# Mutations in a minibinder against a YqgQ family protein

The target is a YqgQ family protein from Bacilli.

Target sequence: MESMLDVRKLLKKYNIFIYTRDPVGDAILMEMELEELFKAGLISNDDYLKARMILEKEKKKRSKADSS

Starting binder sequence: SVEAEVARMSRIVKQAIRIVMAMVNEARDDNKKQVVKVIEAFLAGVREQIAGLRDEDAKRRYRKKIDEFLAHAKKKLAQ

A model of the two together, with the target as the first chain:
Amino acid sequence: MESMLDVRKLLKKYNIFIYTRDPVGDAILMEMELEELFKAGLISNDDYLKARMILEKEKKKRSKADSS
Amino acid sequence: SVEAEVARMSRIVKQAIRIVMAMVNEARDDNKKQVVKVIEAFLAGVREQIAGLRDEDAKRRYRKKIDEFLAHAKKKLAQ
């Protein structure tokens, strides 16, 4: 798992589709959905942690670009 | 139950984020300041519900997420 596309594919596997037209809003919602999948035992701790890292990176990237 | 409280709160927070994003996406230049006030009031109510959670870790996590999201929504409307 290396990219936002991979995170979206993982969520799509569970019929979770997040498109608010705002990448930061999307990332926040995706974090919440991933936590629920992890607590339900549906995804591994490794996949959960990797996905969270990708989402945090995306939020930081988008926040930095907006403030330029 | 405590677990049921957290599950319900997760659904409330996710729905709140979607509602606020819809308001942000539909905002106009002539009503942006009013939209910010509506969003602030709406999310303050969600924060009060979060404050009622017995799970202190969940309370901290959801409050942080609401704060992060409010800051983002306000920044987007200020553009």
């Amino acid at each position: 798992m290396e990219s936002m596309l991979d995170v979206r594919k993982l969520l799509k596997k569970y019929n979770i589709f997040i498109y608010t037209r705002d990448p930061v809003g999307d990332a926040i919602l995706m974090e919440m959905e991933l936590e629920e999948l992890f607590k339900a035992g549906l995804i591994s701790n490794d996949d959960y942690l990797k996905a969270r890292m990708i989402l945090e990176k995306e939020k930081k990237k988008r926040s930095k670009a907006d403030s330029s | 139950s405590v677990e049921a409280e957290v599950a319900r709160m997760s659904r409330i927070v996710k729905q709140a984020i979607r509602i606020v994003m819809a308001m942000v996406n539909e905002a106009r230049d002539d009503n942006k300041k009013q939209v910010v006030k509506v969003i602030e009031a709406f999310l303050a109510g969600v924060r009060e519900q979060i404050a009622g959670l017995r799970d202190e870790d969940a309370k901290r996590r959801y409050r942080k997420k609401i704060d992060e999201f409010l800051a983002h929504a306000k920044k987007k409307l200020a553009q």

Every structure here is a prediction, and all statements about binding are drawn from those predictions, not from measurement.

## Helices 1 and 3 against the target's helices and D22 loop

The first mutant carries S10→M in binder helix 1, where serine hydrogen-bonds to target E36. It ranks worse than the starting design, which remains the parent. Methionine lies against target M32 and E35, but this added contact apparently does not repay the lost hydrogen bond.

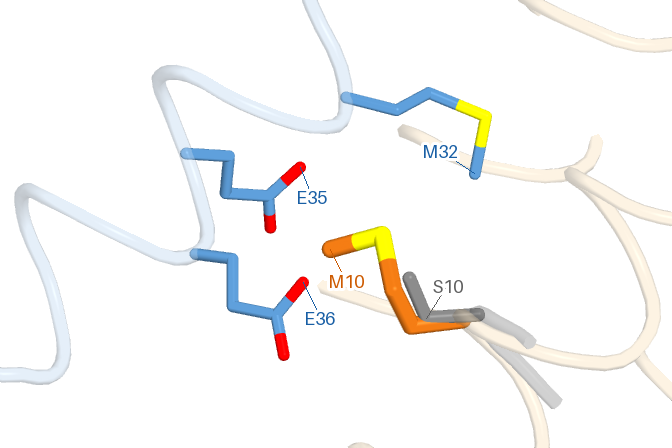
S10→M near target M32, E35 and E36, with the old side chain in gray, the new one in orange and target residues in blue. Only one of the repeated predictions is pictured each time, with dashes for its possible hydrogen bonds; some don't hold up in repeat predictions, and the text doesn't count them.

In helix 3, K76→F replaces a lysine that rests against target D22 and forms a salt bridge with it. Predicted affinity is far lower, and the mutation is dropped. The complex can no longer be modelled reliably, plausibly because phenylalanine leaves the aspartate without its positive partner.

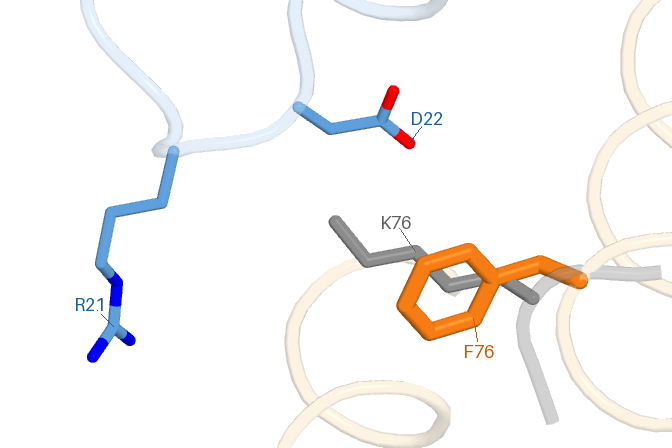
K76→F beside target R21 and D22.

K65→E reverses the charge of a helix 3 residue that pairs with target E31 and touches M32. The mutant ranks worse and is not kept. Its placement on the target is uncertain, but repulsion between the new glutamate and E31 is a likely cause.

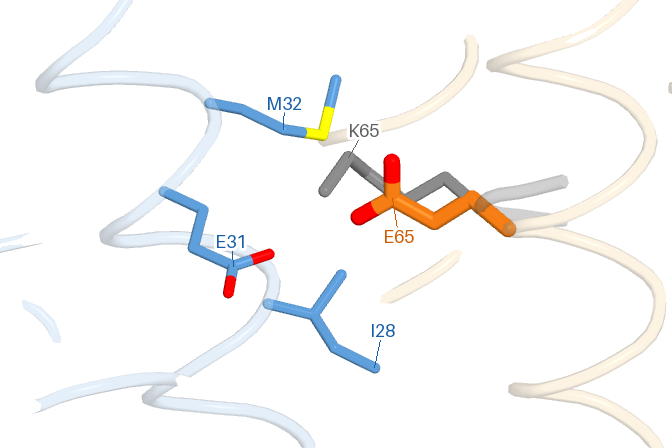
K65→E with target I28, E31 and M32.

Binder I17, in helix 1, makes a hydrophobic contact with target L29. With I17→W, predicted affinity falls far below the parent's, so isoleucine stays. No dependable binding mode emerges, and the indole may simply be too large for the space between the helices.

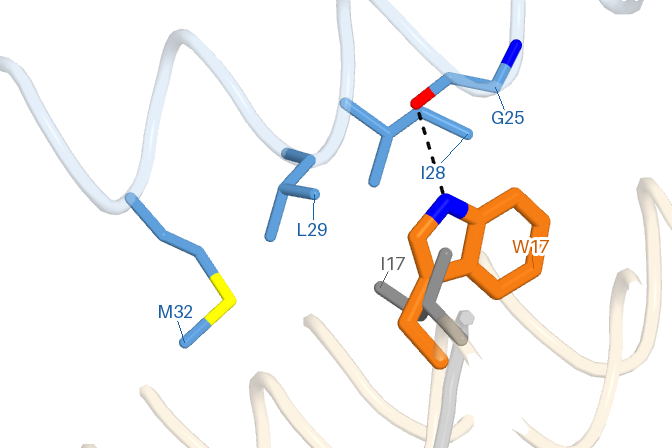
I17→W among target G25, I28, L29 and M32.

One turn along, M21→H alters a residue that lies against T20 and D22 in a target loop. This mutant ranks worse and is discarded. Histidine keeps those contacts and hydrogen-bonds to the T20 backbone, while binder N25 loses its own bond to that backbone. Binder F69 also reaches target G25, and binder K75 bonds to target S67. These exchanges do not clearly explain the decline.

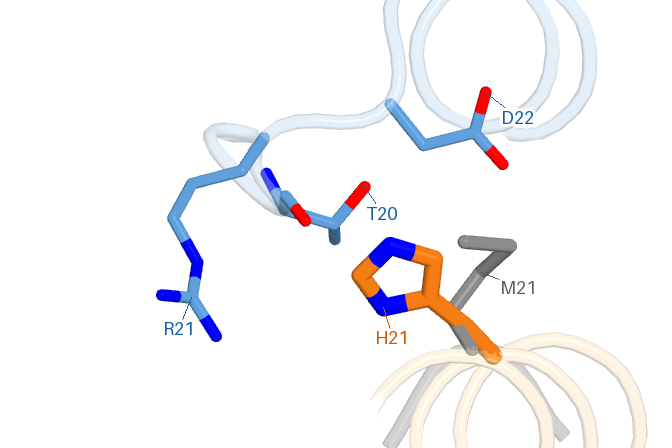
M21→H at target T20, R21 and D22.

Y62→S removes a helix 3 aromatic ring that sits against target M32. Predicted affinity is lower, and tyrosine is retained. Serine makes no lasting contact with the target, and such a small polar residue may also support the helix and its local packing poorly.

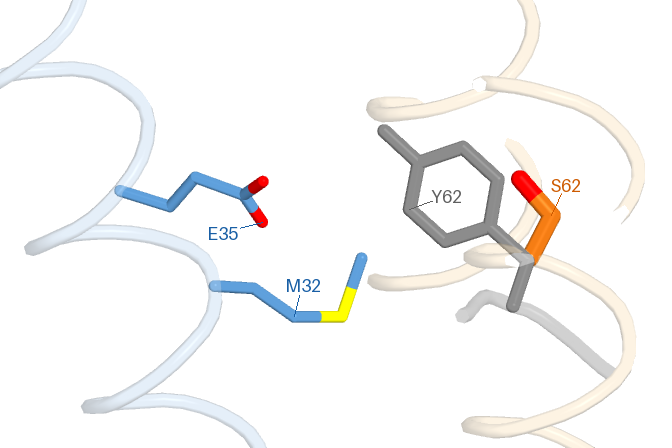
Y62→S near target M32 and E35.

The next mutant combines M21→F, at the contact with target T20 and D22, and K76→F, at the salt bridge to D22. It ranks far worse and is set aside. The model cannot place the binder with confidence. Since K76→F does comparable harm alone, the result says little about phenylalanine at position 21.

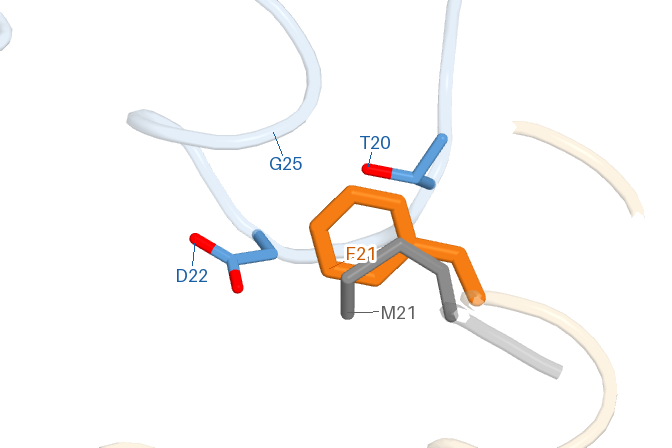
M21→F, one of the paired mutations, with target T20, D22 and G25.

## The edges of the interface

K75→F changes a helix 3 lysine that hydrogen-bonds to the backbone of target S63 and touches D66. Predicted affinity is about the same, and the parent stands. Phenylalanine keeps the D66 contact without the hydrogen bond, suggesting that this bond near the target's C-terminus contributes little.

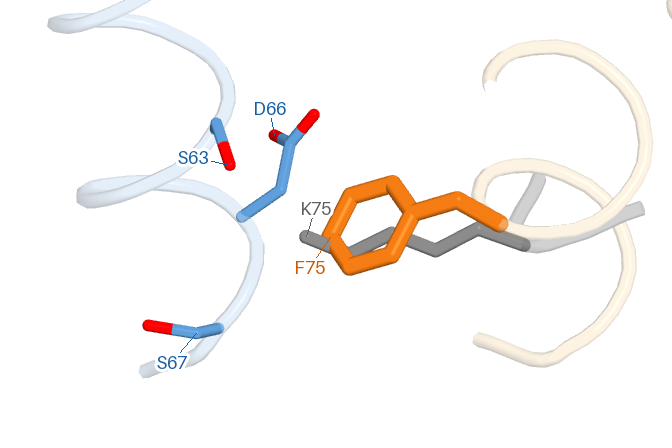
K75→F beside target S63, D66 and S67.

Earlier in helix 3, R61→K shortens a residue that forms a salt bridge with target E35 while lying near the like charge of K39. The ranking hardly moves, so arginine stays. Lysine rests against E35 and reproduces both the attraction and the nearby like charge, which probably makes the two interchangeable here.

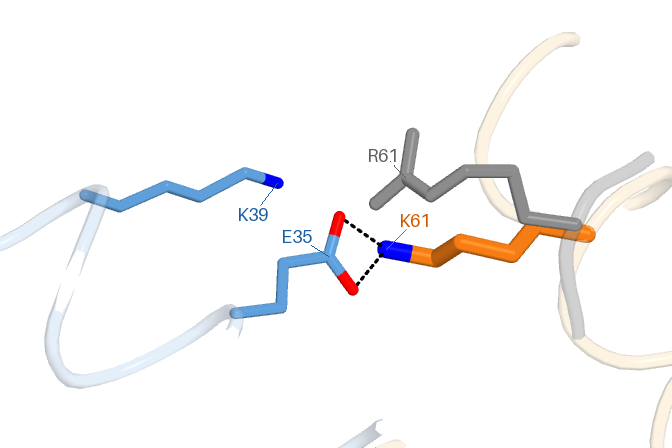
R61→K with target E35 and K39.

Binder R18, in helix 1, leans against target L29. The R18→D mutant has lower predicted affinity and is not adopted. Aspartate only grazes target T20 and L29. It is probably too short to cover the leucine, and its charge may be unwelcome on this largely acidic face.

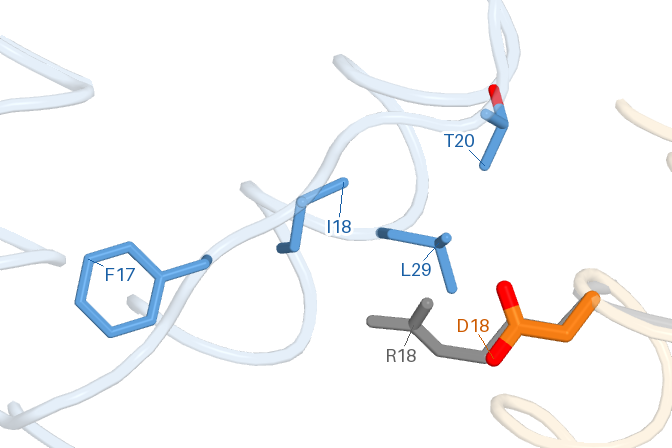
R18→D near target F17, I18, T20 and L29.

M21→N puts a small amide in place of the methionine touching target T20 and D22. It ranks level with the parent and is not carried forward. Asparagine gives up T20 but touches and hydrogen-bonds to D22, and binder F69 gains contact with target G25. The gains and losses seem to balance.

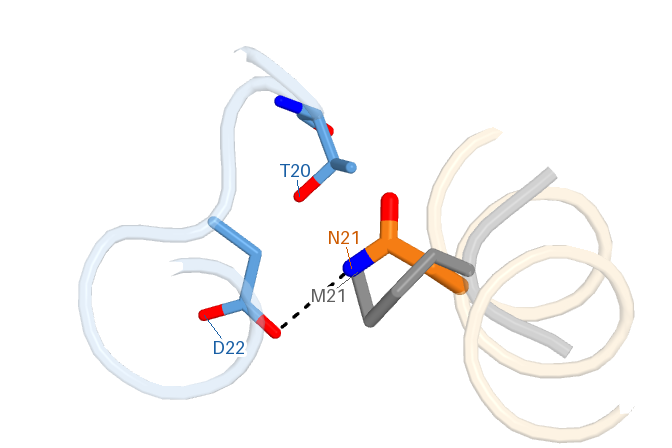
M21→N at target T20 and D22.

## Helix 3 and neighbouring helix 2

K65→H and K75→R are made together, replacing the lysine that meets target E31 and M32 and the one that meets S63 and D66. Predicted affinity is higher, and this mutant becomes the parent. H65 nestles against target I28, E31, M32 and E35 and hydrogen-bonds to E35, whereas R75 only brushes S63. Binder D57 gains a salt bridge to target K39, and binder N25 loses its bond to the T20 backbone. The broader fit of H65 is a plausible explanation, but neither mutation is tested alone.

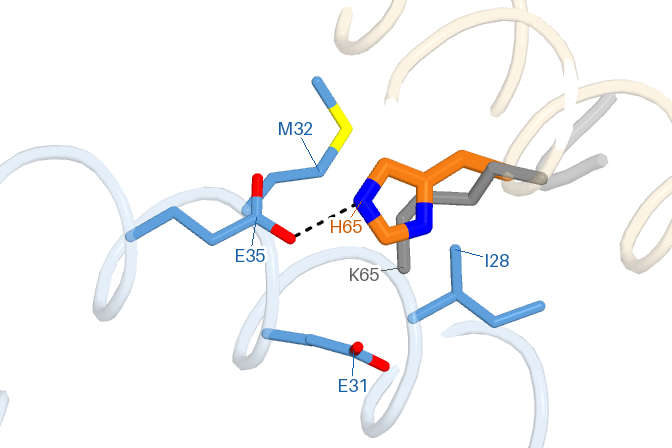
K65→H, one of the paired mutations, among target I28, E31, M32 and E35.

V36→A trims a helix 2 residue that has no persistent contact with the target. The mutant ranks better and takes over as parent. Alanine does not engage the target either, so contacts do not account for the gain. Its stronger preference for helices may help the binder's own fold.

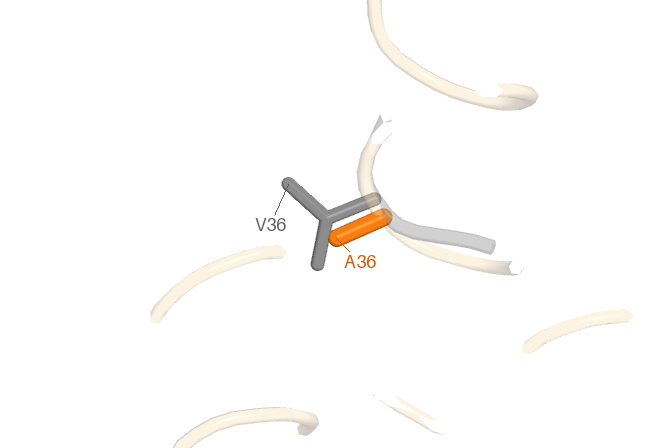
V36→A, with no target residue close enough to be drawn.

In helix 3, D57→S removes the carboxylate that now pairs with target K39. Predicted affinity drops, and aspartate is kept. Serine has no stable contact with the target, suggesting that the salt bridge is useful, perhaps partly by offsetting the closeness of binder R61 to K39.

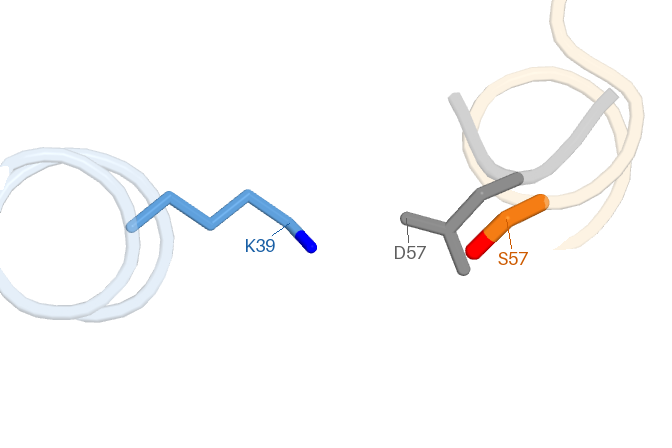
D57→S opposite target K39.

K76→R exchanges the lysine paired with target D22 for another basic residue. This mutant ranks far better and is the new parent. Arginine preserves the salt bridge, and a further one appears between binder E26 and target R21. The guanidinium group can grip a carboxylate through paired hydrogen bonds, which may seat the binder more favorably against this loop.

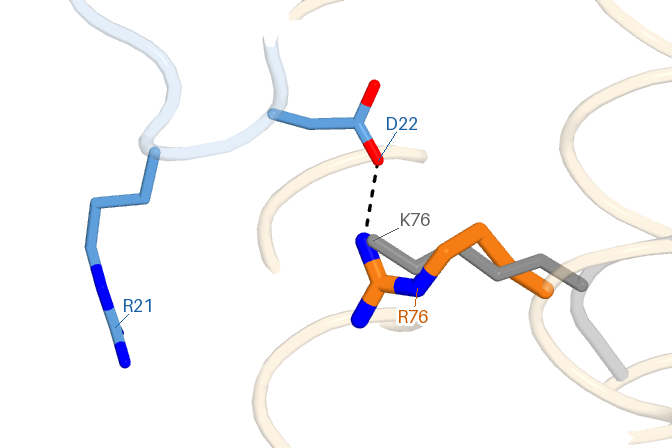
K76→R beside target R21 and D22.

## Contacts around R21, I28, L29 and M32

One mutant pairs N25→R with Y62→M. In the current parent, binder N25 again hydrogen-bonds to the target's T20 backbone and also touches R21, while binder Y62 lies against target M32. Predicted affinity is lower, so neither mutation is kept. R25 brings positive charge close to target R21, the bridge from binder E26 disappears, and M62 makes no lasting target contact. Binder H65 picks up target I28, and binder R75 bonds to target S63. Repulsion at R21 is a likely cause, although this mutant cannot separate the two mutations.

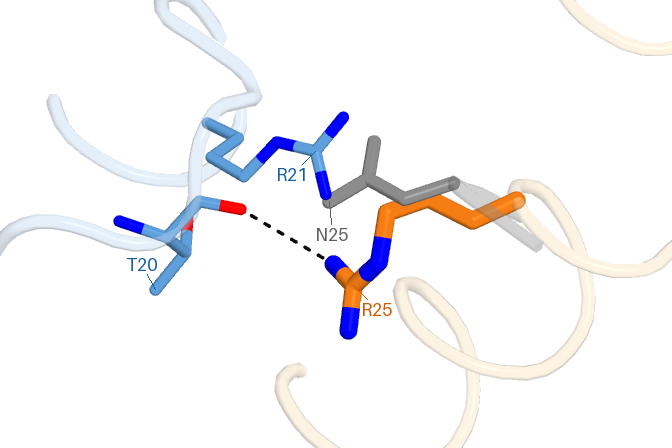
N25→R, one of the paired mutations, near target T20 and R21.

E68→Y and R75→T both fall in helix 3. Binder E68 touches target I28 and forms a salt bridge with K59 despite the nearby negative charge of E31, while binder R75 skims target S63. The mutant ranks far worse, leaving the parent in place. Y68 still touches I28 and K59 and hydrogen-bonds to S63, but the salt bridge is gone. T75 loses touch with the target, and binder H65 gains contact with I28. Given the earlier tolerance at position 75, the lost K59 bridge is the likelier cause, though it is not isolated.

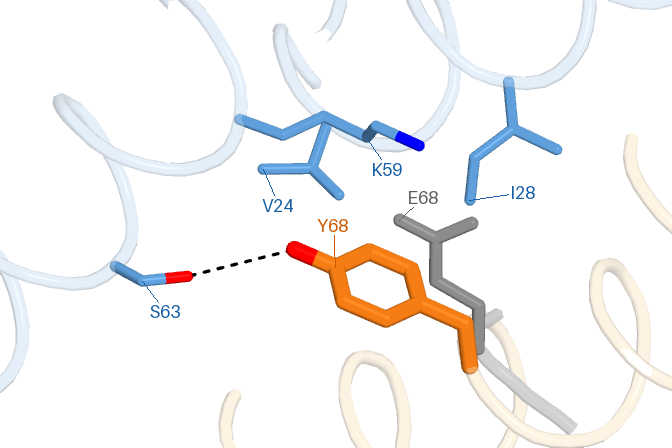
E68→Y, one of the paired mutations, with target V24, I28, K59 and S63.

R18→H places an imidazole where binder arginine meets target L29. Predicted affinity is essentially unchanged, and arginine remains. Histidine maintains the L29 contact, and binder R61 comes to rest against target K39. Covering the leucine appears to matter more than a full positive charge.

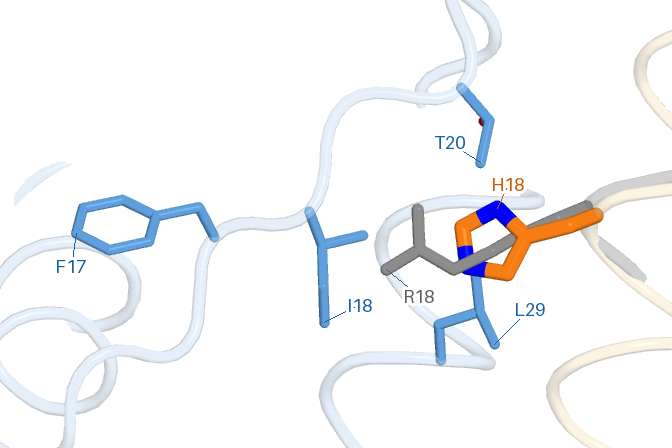
R18→H near target F17, I18, T20 and L29.

R18→K and Y62→M together alter the binder's contacts with target L29 and M32, respectively. The mutant ranks about the same as the parent and is not adopted. K18 still lies against L29, while M62 has no consistent target contact. Unless the two effects cancel, the tyrosine's contact with M32 is dispensable. That points to N25→R as the problem in the earlier pair, and suggests that serine at position 62 costs more than just this contact.

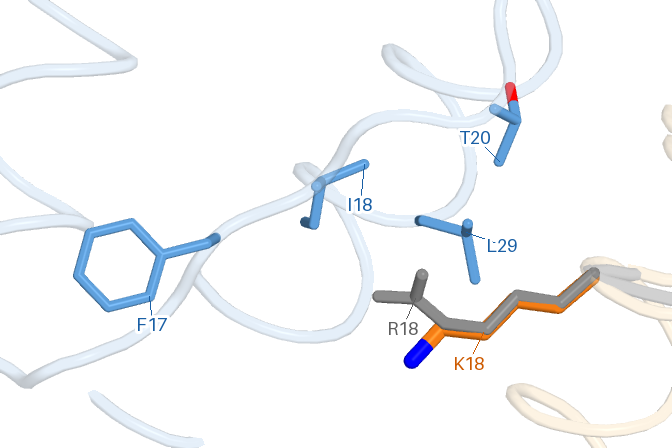
R18→K, one of the paired mutations, near target F17, I18, T20 and L29.

## What the target wants from a binder

The best design carries V36→A, K65→H, K75→R and K76→R. It ranks far better than the start, and its interface is predicted with confidence.

Final binder sequence: SVEAEVARMSRIVKQAIRIVMAMVNEARDDNKKQVAKVIEAFLAGVREQIAGLRDEDAKRRYRKHIDEFLAHAKRRLAQ

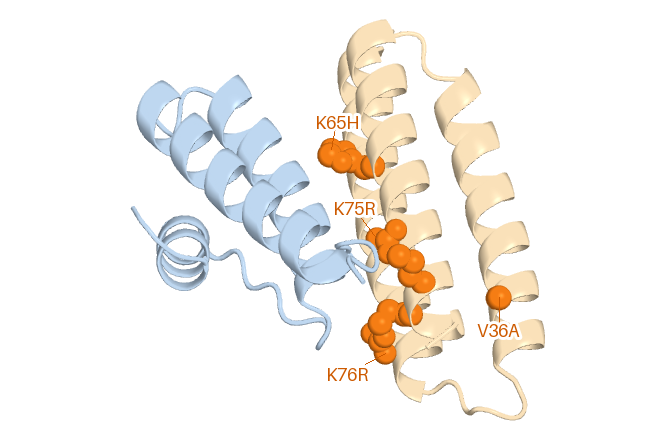
The final complex, with the target in pale blue, the binder in pale orange and side chains that differ from the start as orange spheres.

The predictions favor a binder that covers the hydrophobic patch of target I28, L29 and M32 and matches the charges around it. Binder V13, I17 and F69 supply nonpolar contact, though only I17 is varied, and it fares much better than tryptophan. Position 18 needs enough reach to cover L29, which arginine, lysine and histidine provide. Position 62 appears to accept tyrosine or methionine.

Around the patch, the clearest preference is for arginine at binder position 76, opposite target D22, accompanied by binder E26 pairing with target R21. Acidic residues are favored at position 57, facing target K39, and probably at 68, facing K59. Position 61 takes either arginine or lysine against target E35. Binder S10 hydrogen-bonds to target E36, and binder H65, introduced together with R75, bonds to E35. The unvaried binder K14 pairs with target E33 and E36, and H72 bonds to D22. Position 75 seems permissive, position 21 accepts methionine or asparagine, and alanine is preferred to valine at position 36, away from the interface.

The predictions argue against trading polar partners for hydrophobic bulk at positions 10 and 76, and probably 68. They also disfavor tryptophan at 17, aspartate at 18, histidine at 21, serine at 57 or 62, glutamate at 65 and, most likely, arginine at 25 beside target R21.